Point mutations in a nanobody designed against a Cytophagales histidine kinase

The target was a histidine kinase from Cytophagales, possibly a single domain of it.

Target sequence: MPKITCALLVDDDTTANFLNKRLFQKLDVAEKLLVALNGLEALQLLQANCPGPECPQLILLDINMPVMDGFEFLKAYEQLELAQRQSVVIIMLTTSLNPNDVEKVERAQITGLLNKPLTEAALRRILDEHFED

Starting nanobody, numbered sequentially like the target: QVQLVESGGGLVQAGGSLRLSCAASGSISDLLWIGWYRQAPGKQRELVAVIVDGGKITYADSVEGRSTISSDNAKNTVYLQLSSLKPEDTAVYYCNALRRSGDLVFFRGRYWGQGTQVTVSS

Co-folded model of the target and the binder:
């Protein structure tokens, strides 16, 4: 199972952030884990750490957040002048896989969609599918 | 690793009916959904009808009440019955499947058939 340099969790739910941080630690799959509570904080962290070796390679992005939601983040992210932008794996987190929501996320041209919660099996599949050992 | 083959298209008069078939093969046990899209000349491809894992059916508003999607699991085949056809239903109809991996969907796991032409004459 691959180990990556940096992942970014974007979620306003502090319980989800705690559980997901523990999951990353248990699996020892990222050297650095950044947490943002909304889309604006996520953009600030990306601008502070990208481009470079500590730029997140994986973003786990919740849809519903205060200040700037997940779709608003993606629109702003697309306009960032980052050399690594196209190589970042982005998985959007949702509470349902209904066709309209899946279509909307797919049109944002990101990597995929996860029906919450993030599980060990899901994280392993994301890493195995998109990253090399 | 999913193959989709459509059939049943053709020329039909307005008010008529057609039944489209989509035969699915390969790694089909993990489909999140399977169904139908269409693309009319000069328009973007649009959803027509899908069967979601668990059997829930979703229809586009444009065809609700005039279409029925069904499946024959023994033949791994999904059908789209179109009725009360209008000239604006003229399009290439594509079978589409989206695989899931547990609770994940990777969008590179979307599969398309080659399409079948439906032409509705006035």
């Amino acid at each position: 199972m691959p180990k990556i340099t940096c992942a970014l969790l974007v979620d306003d739910d502090t319980t989800a952030n705690f559980l997901n941080k523990r999951l990353f630690q248990k699996l020892d799959v990222a050297e650095k884990l950044l947490v943002a509570l909304n889309g604006l904080e996520a953009l600030q962290l990306l601008q502070a750490n990208c481009p470079g070796p500590e730029c997140p390679q994986l973003i786990l992005l919740d849809i519903n957040m205060p200040v700037m939601d997940g779709f608003e983040f993606l629109k702003a992210y697309e306009q960032l002048e980052l050399a690594q932008r196209q190589s970042v794996v982005i998985i959007m987190l949702t509470t349902s896989l209904n066709p309209n929501d899946v279509e909307k996320v797919e049109r944002a041209q990101i990597t995929g969609l996860l029906n919450k919660p993030l599980t060990e099996a899901a994280l392993r599949r994301i890493l195995d599918e998109h990253f090399e050992d | 690793q999913v193959q989709l083959v459509e059939s049943g298209g053709g020329l039909v008069q307005a008010g008529g009916s057609l039944r489209l078939s989509c035969a699915a093969s390969g790694s089909i046990s993990d489909l999140l959904w399977i169904g139908w899209y269409r693309q009319a000349p000069g328009k973007q491809r649009e959803l027509v009808a899908v069967i979601v894992d668990g059997g829930k059916i979703t229809y586009a508003d444009s065809v609700e009440g005039r279409s029925t999607i069904s499946s024959d699991n023994a033949k791994n085949t999904v059908y789209l019955q179109l009725s009360s056809l209008k000239p604006e239903d003229t399009a290439v109809y594509y079978c589409n499947a989206l695989r899931r991996s547990g609770d994940l969907v990777f969008f590179r796991g979307r599969y398309w058939g080659q399409g079948t032409q439906v032409t509705v004459s006035s």

All structures and outcomes described here are unverified predictions from a structural model, not measurements.

The first mutant carried tyrosine in place of Leu104, a CDR3 residue that rested against target Leu114, Ala122, Arg125 and Ile126. On this substitution, predicted binding suffered badly. The model could not place the mutant reliably, perhaps because this largely nonpolar pocket suits leucine's shape better than a long, hydroxyl-tipped ring.

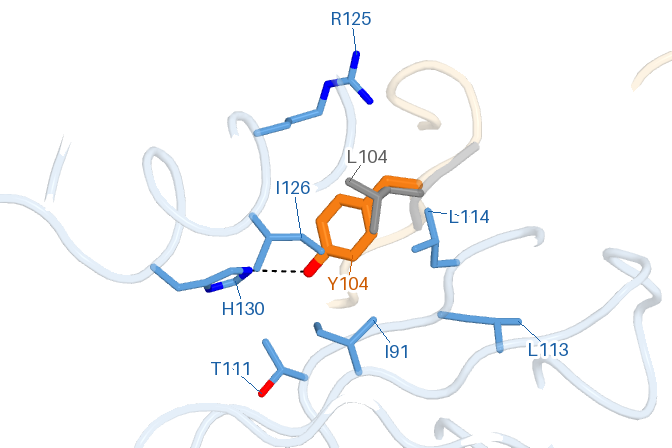
Tyrosine (orange) in place of binder Leu104 (gray), with target residues including Leu114, Arg125 and Ile126 in blue. In every panel, a dashed line is a polar contact in that particular model; the text goes by what most predictions agree on, which may be fewer bonds.

Next, CDR3 received asparagine in place of Phe107 and tyrosine in place of Arg108. The phenylalanine had lain against target Val102, Val105, Glu106, Gly112 and Leu113, while the arginine formed a salt bridge with target Glu129. With these mutations, the modelled hold on the target loosened greatly. No dependable pose emerged, and either the lost hydrophobic surface or the lost charge could have been responsible.

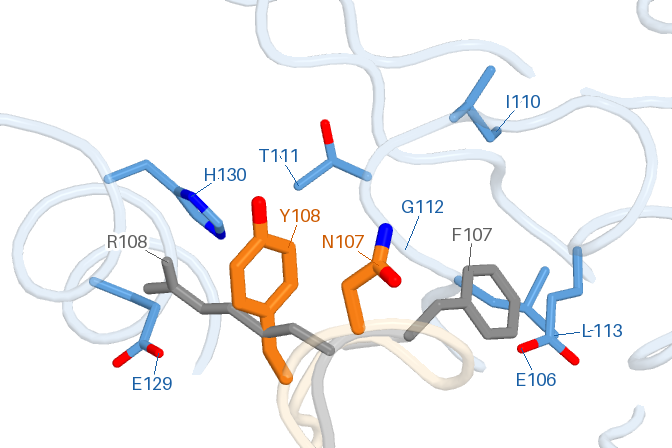
Asparagine and tyrosine in place of binder Phe107 and Arg108, overlaid on the earlier pose near target Leu113 and Glu129.

Another mutant combined glycine in place of Leu104 with aspartate in place of Val105. Binder Val105 had touched target Leu97 and made a backbone hydrogen bond with target Leu113. In our computational screen, the pair was predicted to weaken binding. The pose was uncertain; emptying the leucine's pocket and bringing a charge near nonpolar residues were both plausible costs.

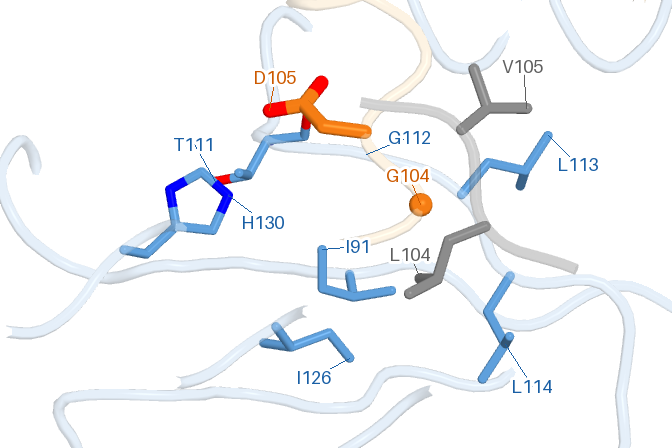
Glycine and aspartate in place of binder Leu104 and Val105, overlaid on the earlier pose near target Leu113, Leu114 and Ile126.

Leucine in place of Val50, in CDR2, was tested with phenylalanine in place of Leu98, in CDR3. The original residues had met target Pro99 and grazed target Val102, respectively. For this combination, predicted binding suffered. No convincing complex formed, possibly because one or both larger side chains lacked room.

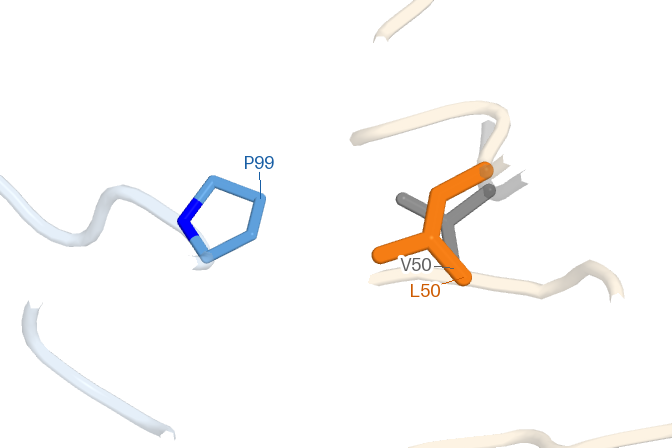
Leucine in place of binder Val50, beside target Pro99.

The pocket around target Leu114 and Ile126 was probed again with asparagine in place of binder Leu104. With this mutation, the predicted hold loosened sharply, and the binder's position was unresolved. Asparagine is close to leucine in size but polar, suggesting that the pocket needed hydrophobic character as well as fit.

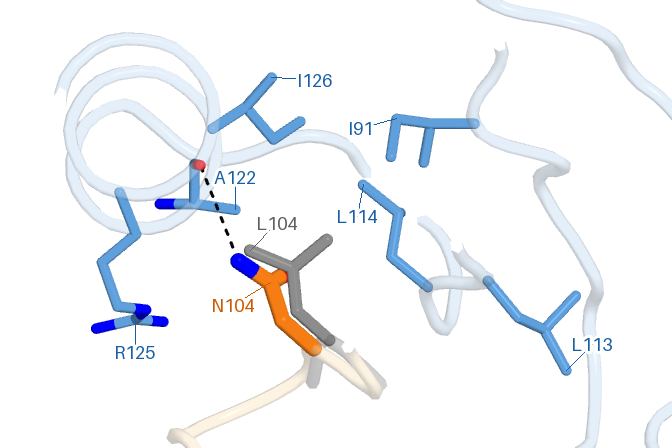
Asparagine in place of binder Leu104, among target Leu114, Ala122, Arg125 and Ile126.

Tryptophan was then put in place of Gly102, a CDR3 residue that only brushed target Arg125. The screen predicted much weaker binding and gave no trustworthy pose. So slight a contact could not explain this, although the loop may have needed glycine's small size or backbone freedom.

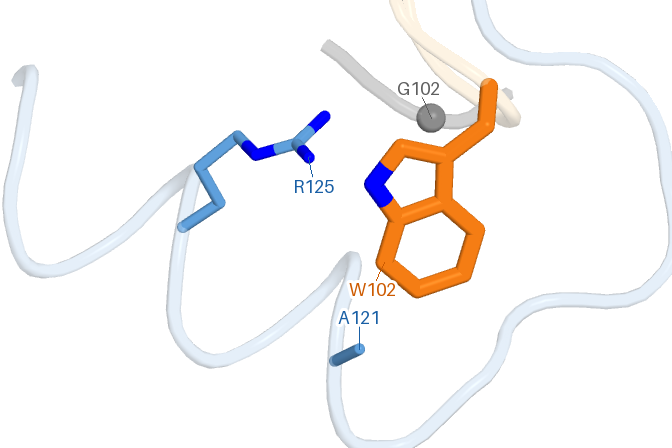
Tryptophan in place of binder Gly102, near target Ala121 and Arg125.

Leucine in place of Thr58, in CDR2, was paired with valine in place of Arg108. The threonine had rested on target Pro99, and the arginine had paired with target Glu129. Here, predicted binding suffered severely, with no settled pose. As with tyrosine at binder position 108, the positive charge was gone, but again a second mutation obscured the cause.

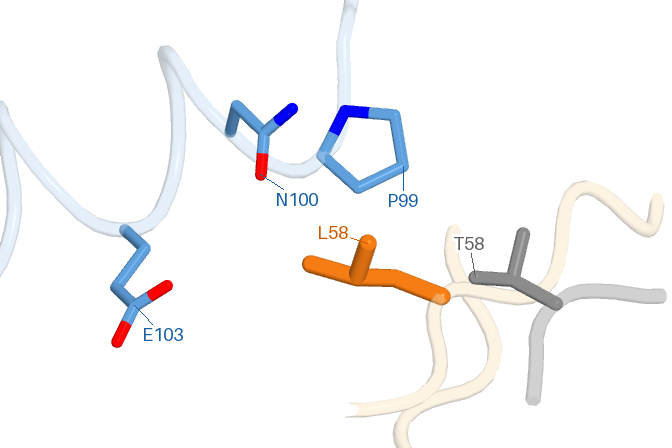
Leucine in place of binder Thr58, near target Pro99, Asn100 and Glu103.

A further mutant had lysine in place of Thr58 and glycine in place of Val105, altering the binder's contacts with target Pro99 and with target Leu97 and Leu113, respectively. With these mutations, the modelled hold tightened, and this became the current lead. Binder Lys58 reached target Pro99 and Asn100, hydrogen bonding to the latter, while binder Gly105 only skimmed target Leu113 and Leu114. The pose shifted: binder Trp33 gained contacts with target Leu97, Val105 and Glu106, binder Trp33 and Val50 left target Pro99, and binder Asp103 lost its backbone bond to target Asn115. The lysine's reach and the room freed by glycine may both have helped.

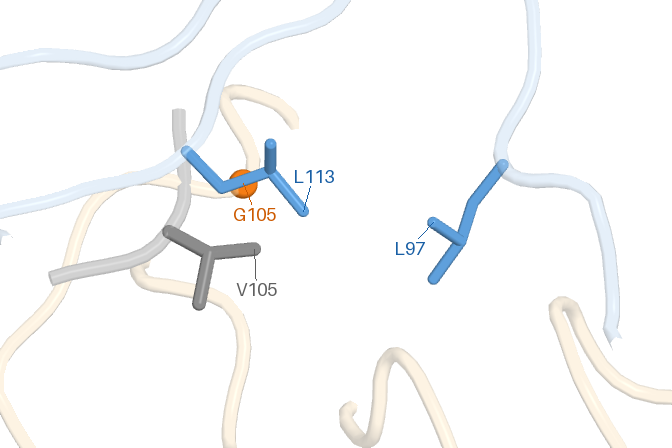
Glycine in place of binder Val105, beside target Leu97 and Leu113.

In this lead, leucine was put in place of Gly105, which lay lightly against target Leu113 and Leu114. The mutation was predicted to weaken binding greatly, and the model found no reliable arrangement. Valine had been accommodated in the starting pose, but the shifted loop probably had too little space for leucine.

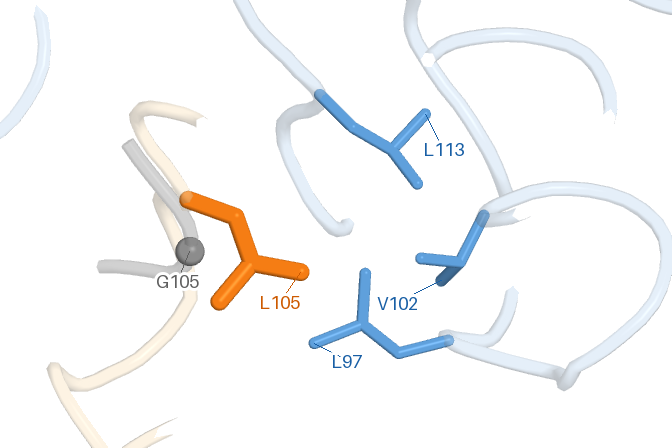
Leucine in place of binder Gly105, near target Leu97, Val102 and Leu113.

CDR2 then received glycine in place of Lys56 and threonine in place of Lys58. Both lysines had touched target Pro99, the first also hydrogen bonding to the backbone of target Leu97 and the second to target Asn100. On removing the two, predicted binding suffered heavily and the pose became doubtful. Together they probably secured this target loop, though their separate contributions remained unknown.

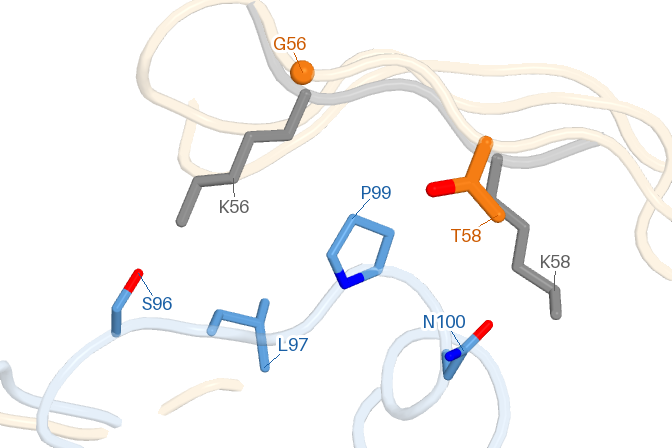
Glycine and threonine in place of binder Lys56 and Lys58, overlaid on the earlier pose near target Leu97, Pro99 and Asn100.

Isoleucine was tried in place of binder Phe106, which in the current lead touched target Leu114 and bonded through its backbone to target Leu113. With isoleucine, the predicted hold loosened markedly, leaving no credible pose. Hydrophobicity alone appeared insufficient, and the ring's particular shape may have mattered.

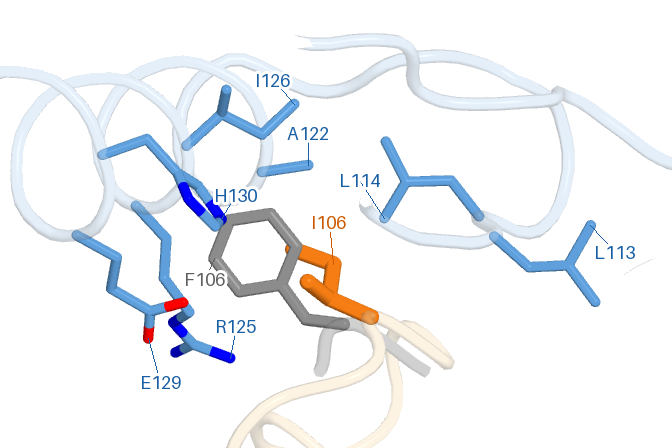
Isoleucine in place of binder Phe106, near target Leu113, Leu114, Ile126 and His130.

In CDR1, tyrosine was introduced in place of Leu32, which sat against target Leu97. Our screen predicted far weaker binding and could not position the binder with confidence. A compact contact between two leucines may have been poorly served by a larger, more polar ring.

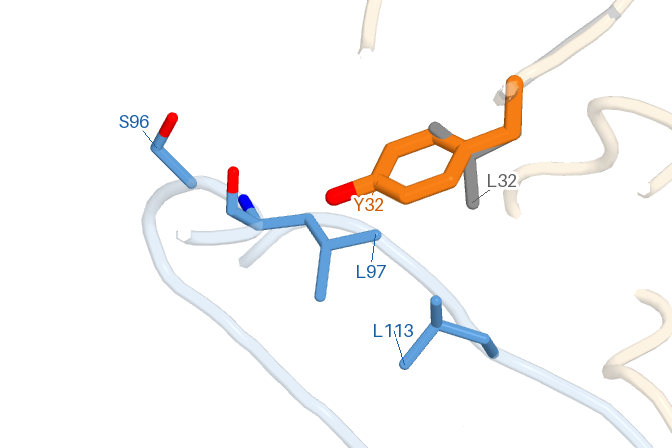
Tyrosine in place of binder Leu32, overlaid on the earlier pose near target Ser96, Leu97 and Leu113.

Tryptophan in place of Phe106 was combined with leucine in place of Arg110. The binder's phenylalanine had engaged target Leu113 and Leu114, and its arginine had hydrogen bonded to the backbone of target Val105, Glu106 and Ala108. For this pair, predicted binding suffered greatly, and no clear pose remained. Tryptophan may have been too large, and leucine's side chain cannot donate hydrogen bonds; either could have sufficed.

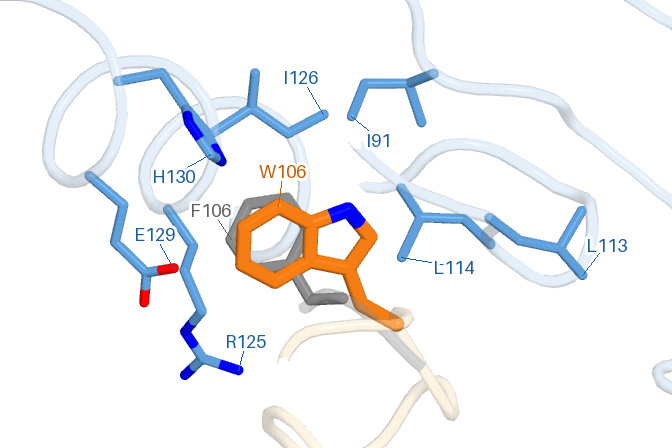
Tryptophan in place of binder Phe106, near target Leu114, Ile126, Glu129 and His130.

Another mutant carried threonine in place of Leu32 and glutamate in place of Leu104. In the current lead, these binder leucines touched target Leu97 and Arg125, respectively. With both replaced, the modelled hold loosened drastically and the placement was unreliable. Any attraction between glutamate and the target arginine apparently failed to offset the loss of nonpolar packing at one or both sites.

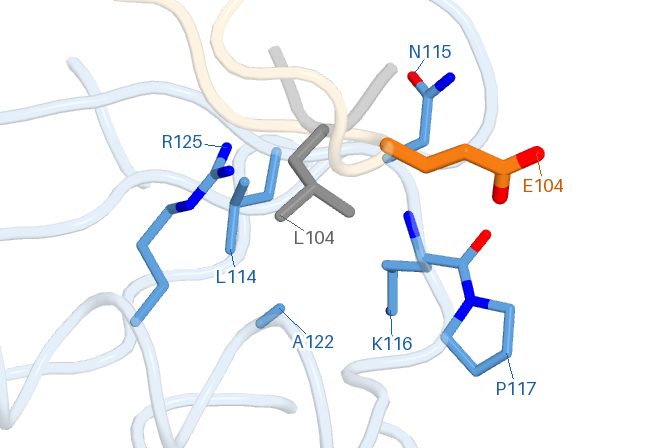
Glutamate in place of binder Leu104, overlaid on the earlier pose near target Leu114, Ala122 and Arg125.

CDR3 was next given lysine in place of Arg108 and tyrosine in place of Gly109, neither of which touched the target consistently in the current lead. In our screen, the pair was predicted to strengthen binding, and the mutant became the current lead. Binder Lys108 formed a salt bridge with target Glu129, while binder Tyr109 made no persistent contact and framework Arg45 lost its salt bridge to target Glu106. The restored pairing with Glu129 may have helped, but an effect of tyrosine on the loop could not be excluded.

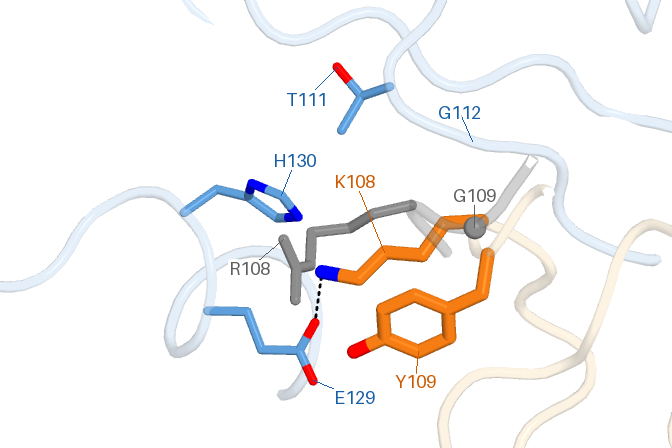
Lysine and tyrosine in place of binder Arg108 and Gly109, near target Glu129 and His130.

On this background, methionine was put in place of binder Phe107, whose backbone had bonded to target Leu113. With this single mutation, predicted binding improved, making it the current lead. Binder Met107 nestled against target Val105, Ile110 and Thr111 and made a backbone hydrogen bond to Thr111. Its flexible, nonpolar chain probably fitted this patch more easily than the rigid ring while keeping the hydrophobic character that asparagine had lacked.

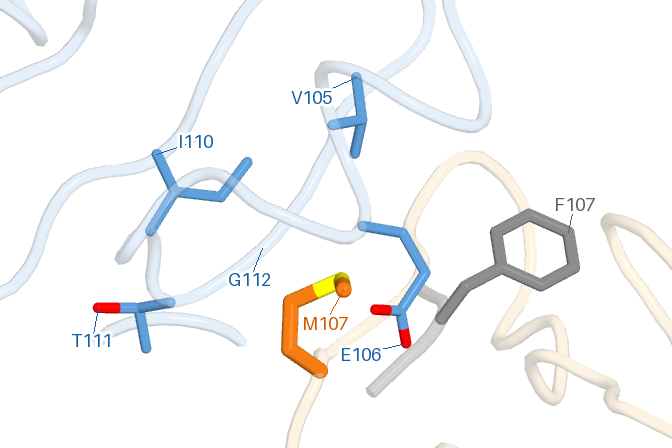
Methionine in place of binder Phe107, with the previous binder overlaid on the new pose, near target Val105, Ile110 and Thr111.

This mutant was the best overall, with a confidently modelled interface and far better predicted binding than the starting design. It carried Lys58, Gly105, Met107, Lys108 and Tyr109.

Final sequence: QVQLVESGGGLVQAGGSLRLSCAASGSISDLLWIGWYRQAPGKQRELVAVIVDGGKIKYADSVEGRSTISSDNAKNTVYLQLSSLKPEDTAVYYCNALRRSGDLGFMKYRYWGQGTQVTVSS

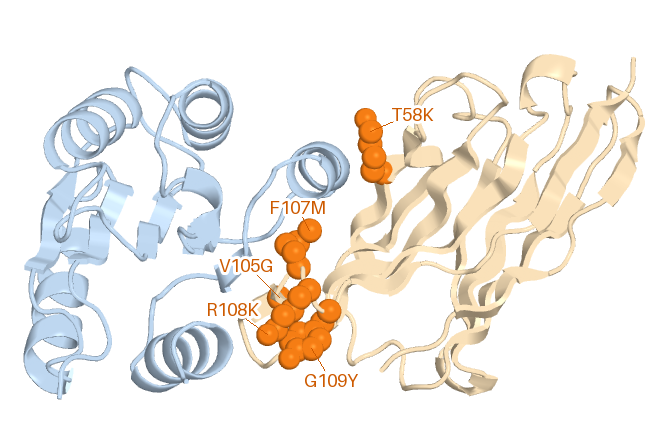
The final complex, with the target pale blue, the binder pale orange and the mutated side chains as orange spheres.

Taken together, the predictions favored a CDR3 that bonded through its backbone to target Thr111, Leu113 and Asn115 and presented well-fitted hydrophobic side chains. They favored binder Leu104 against target Leu114, Ala122 and Ile126, binder Phe106 against target Ile126 and His130, and binder Met107 against target Val105 and Ile110. Binder Leu32 and Trp33 covered target Leu97.

Around this core, the predictions favored long, basic side chains: binder Lys56 and Lys58 at the target loop and helix spanning Ser96 to Asn100, binder Lys108 at target Glu129, and binder Arg110 at target Glu106, although none was tested alone. They disfavored polar or aromatic replacements for binder Leu104, tyrosine at binder position 32, isoleucine at 106, and bulky residues in place of binder Gly102 and Gly105.